A minibinder against the Death-on-curing protein

The surface this binder covered on the Death-on-curing protein of Pseudomonadota was built from two helical stretches and nearby loops, with hydrophobic side chains lying among charged ones. All structures and outcomes here were computed, and none was measured.

The target: MGEVTEPVWIEAELALAIHDRQLAEHGGPIGVRDAAALESALGRPRNQWAYGESDLCALAAAYAYGVARNHPFTDGNKRTAWVLARLFLALNNVQVGFAPEDAIQMVLALASGSLGEGEVARWFKARLS

The 83-residue starting binder: MKKKKKKSKKELIEEMLEELVELFEDLIRDLQPDGTLDEKDKEIVYLAFRALMKNKGADDEEIKELFERVLKEALKRLRAEAQ

The predicted pose of the binder on its target:
Amino acid sequence: MGEVTEPVWIEAELALAIHDRQLAEHGGPIGVRDAAALESALGRPRNQWAYGESDLCALAAAYAYGVARNHPFTDGNKRTAWVLARLFLALNNVQVGFAPEDAIQMVLALASGSLGEGEVARWFKARLS
Amino acid sequence: MKKKKKKSKKELIEEMLEELVELFEDLIRDLQPDGTLDEKDKEIVYLAFRALMKNKGADDEEIKELFERVLKEALKRLRAEAQ
Repeated sequence: MGEVTEPVWIEAELALAIHDRQLAEHGGPIGVRDAAALESALGRPRNQWAYGESDLCALAAAYAYGVARNHPFTDGNKRTAWVLARLFLALNNVQVGFAPEDAIQMVLALASGSLGEGEVARWFKARLS
Repeated sequence: MKKKKKKSKKELIEEMLEELVELFEDLIRDLQPDGTLDEKDKEIVYLAFRALMKNKGADDEEIKELFERVLKEALKRLRAEAQ
């Protein structure tokens, strides 16, 4: 029996550092708008794993969905959601390939509410390298 | 490949060094496409590295030592790519 490896999780300190970078690069109002919303968004994939979700693409989608929809930051939620999901997959040895314009459209659809969490998970799964 | 008796977590992490460098090379490229790394990006890279290494069982001293090696090599590769 091989070991079942708990995924590498993104904690608040890392998410905050990523968000700070997005603001430094692109501008916008600084700050955490809702700290509880951030903790809820970061806890979402961990809770799903605890209840049996083993698909790393689904867990990455939970990061993106939680940040994009919970709006824990004053600004930069869309970009932060995307980077967190990408970073989670990278840290867990999941490679995805995509055309930049496809990624932009997915992130915009997620942020607008026209794309659900399951659809984000399938978006990643369709692009596994 | 010879059959291994037992390896420390530090030894296993050392054997992964090439894969770690490749992973963090890719991460840095995503953060800074031109391959330069400012203080904010270095903090992100460190926190990501720490998250990964803690998952692998490394302690704080191992993390600090390995981060310096991995970061130095990843940046070296990114600069070579820019040529």

The binder's first helix lay against the target's Arg86, Leu87, Ala90 and Leu91. Its second ran along the target's Glu13 to Ala24 and reached the loop at Glu6 to Val8. Each variant was made from the best design so far and compared with it.

The first variant, p.Asp41Glu/p.Asn55Phe, was expected to reduce affinity sharply. Asp41 had formed a salt bridge with the target's Arg21, and Asn55 had hydrogen-bonded to the target's backbone at Glu6 and Pro7. Phenylalanine's side chain cannot make such bonds, but no reliable pose emerged to show what happened.

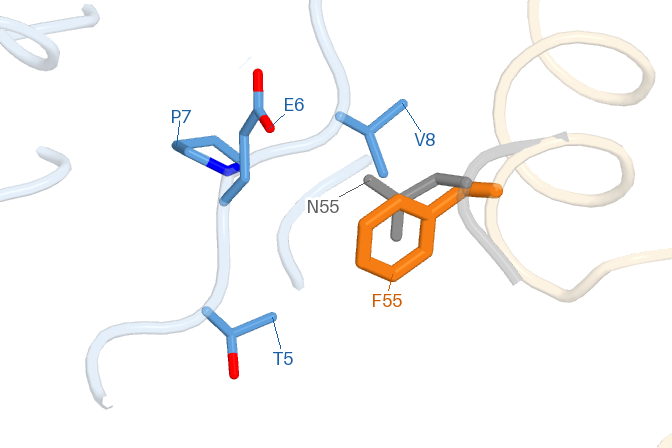
Position 55 in p.Asn55Phe beside the target's Thr5 to Val8, with the old side chain gray, the new one orange and target residues blue. The close-ups each come from a single predicted structure, whose polar contacts are dashed; the text counts only contacts that most of the models share.

With p.Asp41Glu alone, predicted affinity was higher, and the change was kept. Glutamate preserved the packing and salt bridge with the target's Arg21, perhaps meeting it more comfortably with one extra carbon. This pointed to phenylalanine as the earlier difficulty.

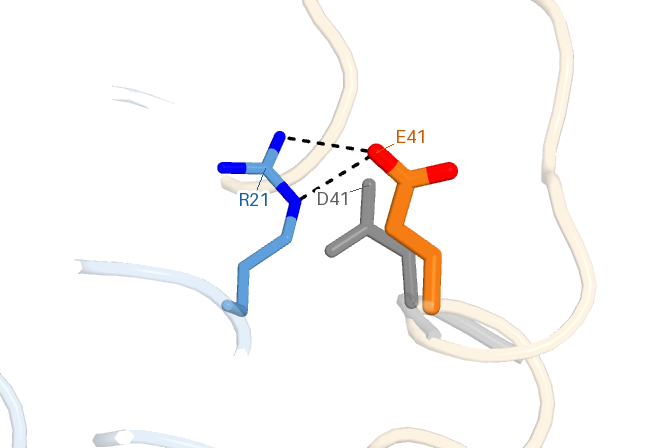
The p.Asp41Glu change beside the target's Arg21.

Next, p.Asn55Lys was computed to be strongly unfavorable. Lysine still touched the target's Val8 and bonded to the Glu6 backbone, while losing the bond to Pro7. That modest difference did not readily explain so large an effect.

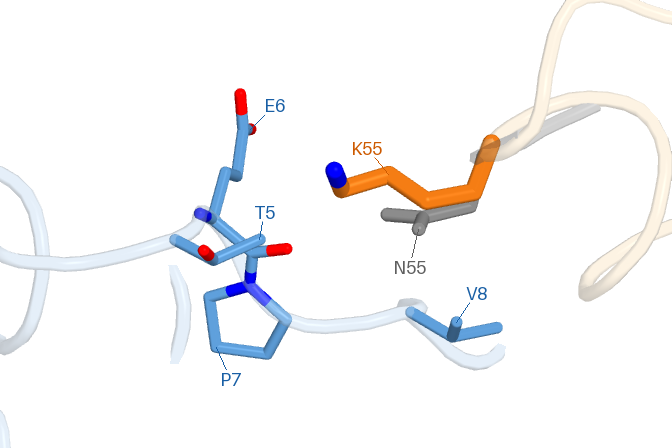
The p.Asn55Lys change beside the target's Thr5 to Val8.

For p.Leu31Asn/p.Glu41Gln, predicted affinity was lower. Leu31 had packed against the target's Arg21 and bonded to it through the backbone, whereas asparagine made no lasting contact. Gln41 offered that arginine a neutral hydrogen bond in place of a salt bridge. Either loss could have mattered, although the binder's Asp38 picked up a bridge to it.

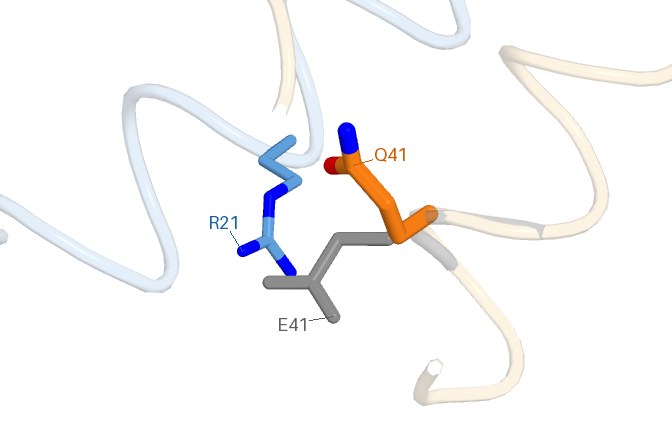
The p.Glu41Gln change beside the target's Arg21.

The pair p.Leu23Met/p.Lys40Glu was expected to reduce affinity. Position 23 only grazed the target with either side chain. Lys40, however, had packed against the target's Asp20 and Ala24 and formed a salt bridge with Asp20. Glutamate gave up most of this, plausibly repelled by the aspartate.

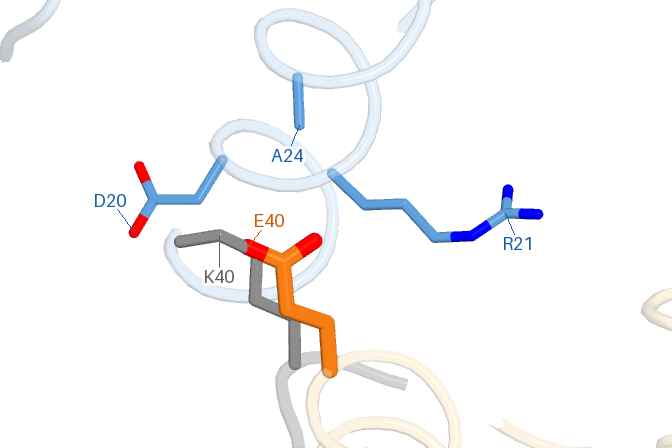
The p.Lys40Glu change near the target's Asp20, Arg21 and Ala24.

Then came p.Asp26Ser/p.Asp30Val, which was computed to be favorable and was carried forward. Ser26 hydrogen-bonded to the target's Gln95, where aspartate had made no stable contact. Val30 traded a salt bridge with the target's Arg86 for packing against Arg86 and Leu87. The binder's Leu23 and Leu27 also settled onto the target's Leu91, while Asn55 lost its backbone bonds. Shedding two charges may have suited this hydrophobic patch, though neither change was tested alone.

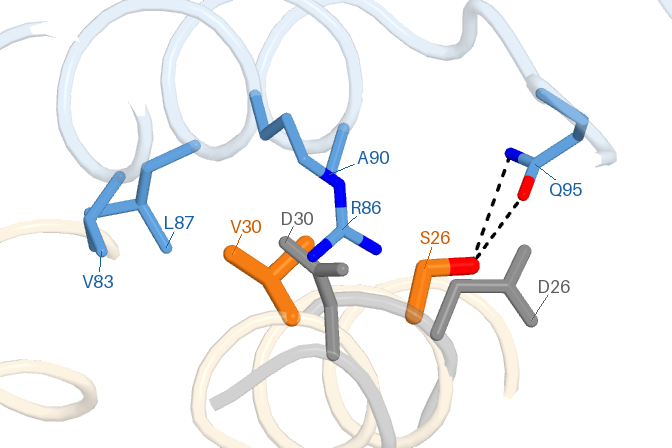
The p.Asp26Ser/p.Asp30Val changes near the target's Arg86, Leu87 and Gln95, with the old binder overlaid on the new pose.

Predicted affinity was far lower for p.Leu47His/p.Ala48Ile, which yielded no dependable pose. Leu47 had rested on the target's Glu13 and Leu14, and Ala48 on its Leu91. A polar ring might have suited the first site poorly, or a bulkier side chain crowded the second.

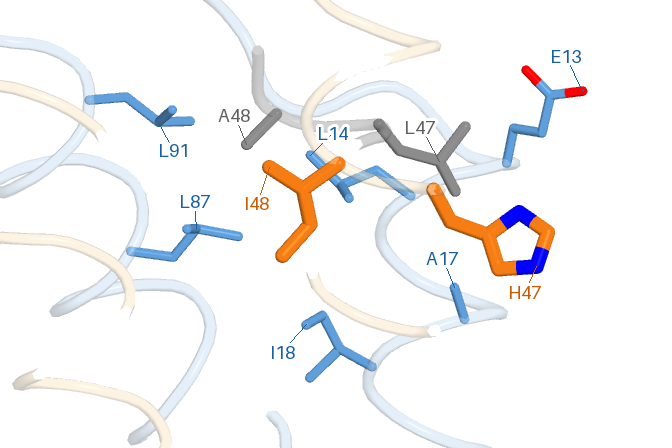
The p.Leu47His/p.Ala48Ile changes near the target's Glu13, Leu14 and Leu91.

The charge reversal p.Glu22Lys left predicted affinity about the same and was not kept. Neither side chain on this part of the first helix held a contact with the target.

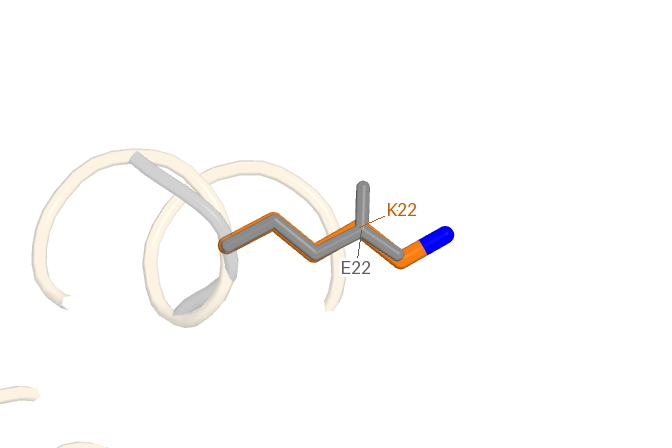
The p.Glu22Lys change, with no target residue close enough to draw.

The variant p.Leu20Phe was computed to be neutral and was set aside. Like the leucine it replaced, the larger aromatic side chain stayed clear of the interface.

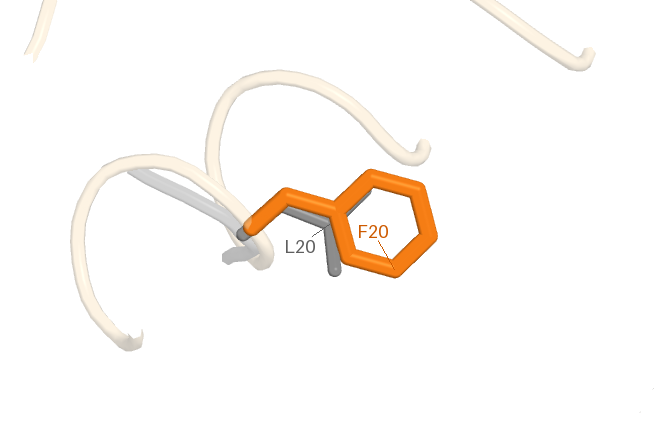
The p.Leu20Phe change, with no target residue within drawing range.

The combination p.Lys40Met/p.Asn55Lys was expected to enhance affinity, and both changes were kept. Methionine lost the salt bridge to the target's Asp20 but still packed against Asp20, Arg21 and Ala24, suggesting that a long side chain could serve there without a charge. Lys55 packed on the target's Glu6 and bonded to its backbone, where Asn55 had by now only brushed Val8. Elsewhere, the binder's Asp38 gained a salt bridge to the target's Arg21, Leu31 shifted from Arg21 to Leu87, and Arg50 lost its bridge to Glu13.

Alone, p.Asn55Lys had been strongly unfavorable in the predictions. Perhaps it cost less once asparagine's bonds were already gone, or perhaps methionine outweighed it.

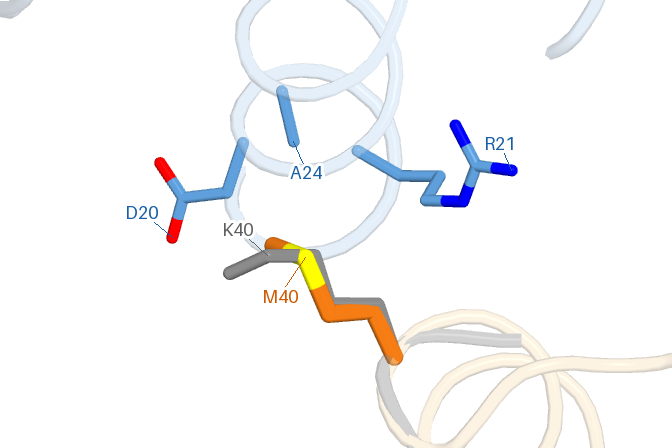
The p.Lys40Met change beside the target's Asp20, Arg21 and Ala24.

With p.Leu23Ile/p.Glu65Lys, predicted affinity was lower. Leu23 had packed against the target's Leu91, whereas isoleucine merely skimmed Ala90, Leu91 and Asn93. Position 65, on the third helix, made no lasting contact in either form, so position 23 seemed the likelier cause.

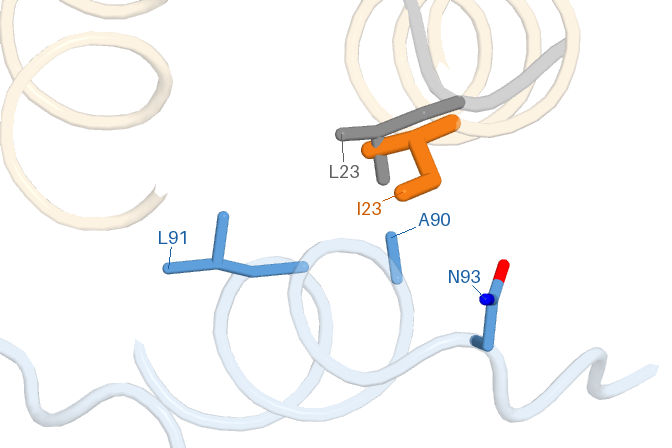
The p.Leu23Ile change near the target's Ala90, Leu91 and Asn93.

The change p.Leu27Met made no appreciable difference to predicted affinity and was not adopted. Methionine, also hydrophobic and similar in size, covered the same target residues, Leu87, Ala90 and Leu91, though the binder's Leu31 slipped off Leu87.

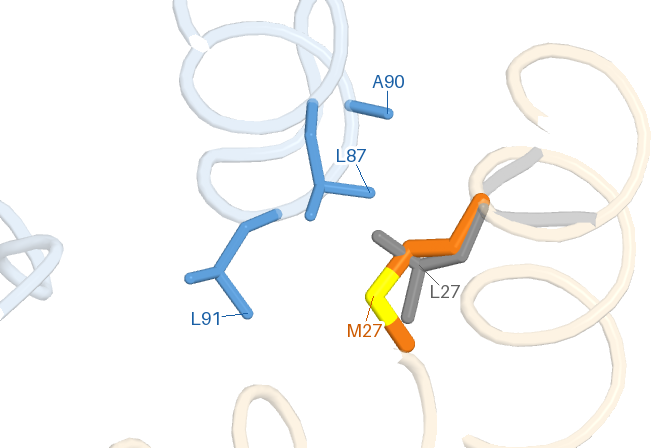
The p.Leu27Met change against the target's Leu87, Ala90 and Leu91.

In the loop between the first two helices, p.Leu37Pro/p.Asp38Asn was computed to be roughly neutral and was left behind. Position 37 stayed off the target, while Asn38 gave up the packing and salt bridge with the target's Arg21. The binder's Leu31 returned to that arginine, possibly compensating.

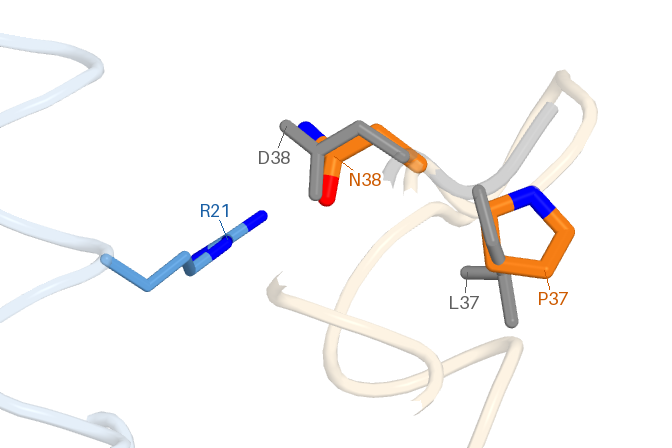
The p.Leu37Pro/p.Asp38Asn changes near the target's Arg21.

The variant p.Ile44Gln/p.Arg50Asn was expected to reduce affinity greatly, and it could not be placed with confidence. Ile44 had nestled among the target's Leu14, Ala17, Ile18 and Arg21, while Arg50 had scarcely reached Glu13. A polar amide in that largely hydrophobic hollow was the more plausible cause, although the pairing left this unproven.

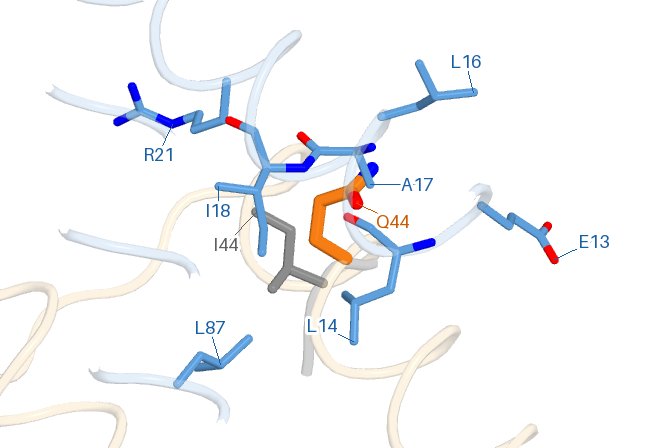
The p.Ile44Gln change among the target's Leu14, Ala17, Ile18 and Arg21, with the variant overlaid on the earlier pose.

For p.Leu27Met/p.Glu43Arg, predicted affinity was essentially unchanged, so neither change was retained. Arginine replaced a like-charge encounter with the target's Glu13 by a salt bridge, but Met27 now packed only on the target's Leu87. The effects may have cancelled, or the bridge may have been worth little.

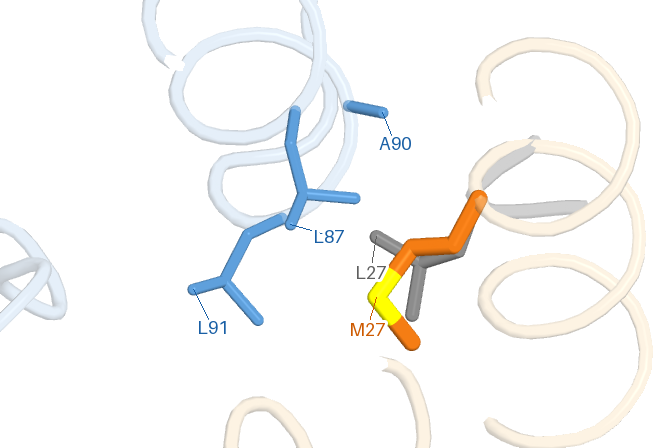
The p.Leu27Met change near the target's Leu87, Ala90 and Leu91.

The pair p.Leu27Trp/p.Arg29Asp was computed to be highly unfavorable. Tryptophan kept leucine's contacts and added a hydrogen bond to the backbone of the target's Ala90, while position 29 still hardly reached the target's Arg86. However, the binder's Leu23, Ser26 and Leu31 lost their holds on the target's Leu91, Gln95 and Leu87, respectively. The large ring may have pried its neighbors away.

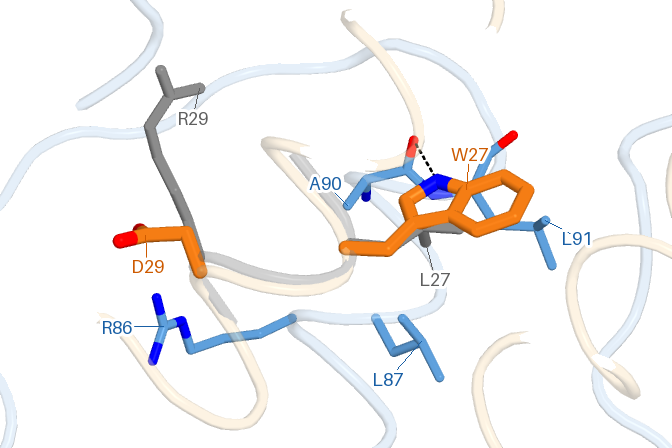
The p.Leu27Trp/p.Arg29Asp changes near the target's Arg86, Leu87, Ala90 and Leu91.

On its own, p.Leu23Ile was expected to reduce affinity. Isoleucine packed against the target's Asn93 instead of Leu91, and small gains elsewhere, including a restored bridge from the binder's Arg50 to the target's Glu13, did not offset the change. Branching closer to the backbone probably made isoleucine a poorer fit than leucine.

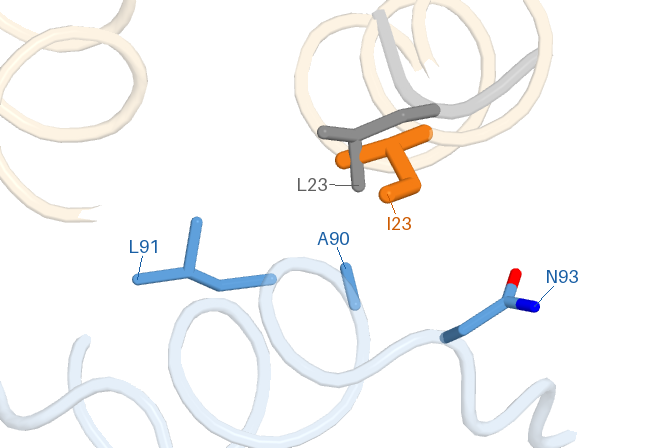
The p.Leu23Ile change beside the target's Ala90, Leu91 and Asn93.

The best design overall was p.Asp26Ser/p.Asp30Val/p.Lys40Met/p.Asp41Glu/p.Asn55Lys. Its predicted affinity was far higher than that of the starting binder, and its interface was modelled with confidence.

Its sequence: MKKKKKKSKKELIEEMLEELVELFESLIRVLQPDGTLDEMEKEIVYLAFRALMKKKGADDEEIKELFERVLKEALKRLRAEAQ

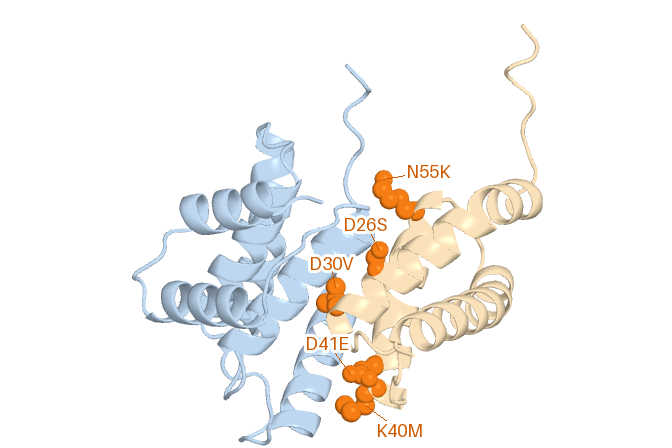
The final complex, with the target pale blue, the binder pale orange and the changed side chains as orange spheres.

For this target, the predictions favored hydrophobic packing from both interface helices. On the first, that meant Leu23, leucine or methionine at 27, Val30 and Leu31 over the target's Leu87, Ala90 and Leu91, with Ser26 bonding to its Gln95. On the second, it meant Ile44 and Leu47 along the target's Leu14 to Ile18, and a small Ala48 against its Leu91. Around the target's Arg21, they favored glutamate at binder position 41 and methionine at 40, while Asp38 appeared dispensable. Lys55 at the target's Glu6 was favored only in the later design, together with Met40.

The predictions argued against isoleucine at 23 and, less directly, phenylalanine at 55. From paired changes alone, they also cautioned against polar side chains at 31, 44 or 47, bulk at 27 or 48, a negative charge at 40, and loss of the charge at 41.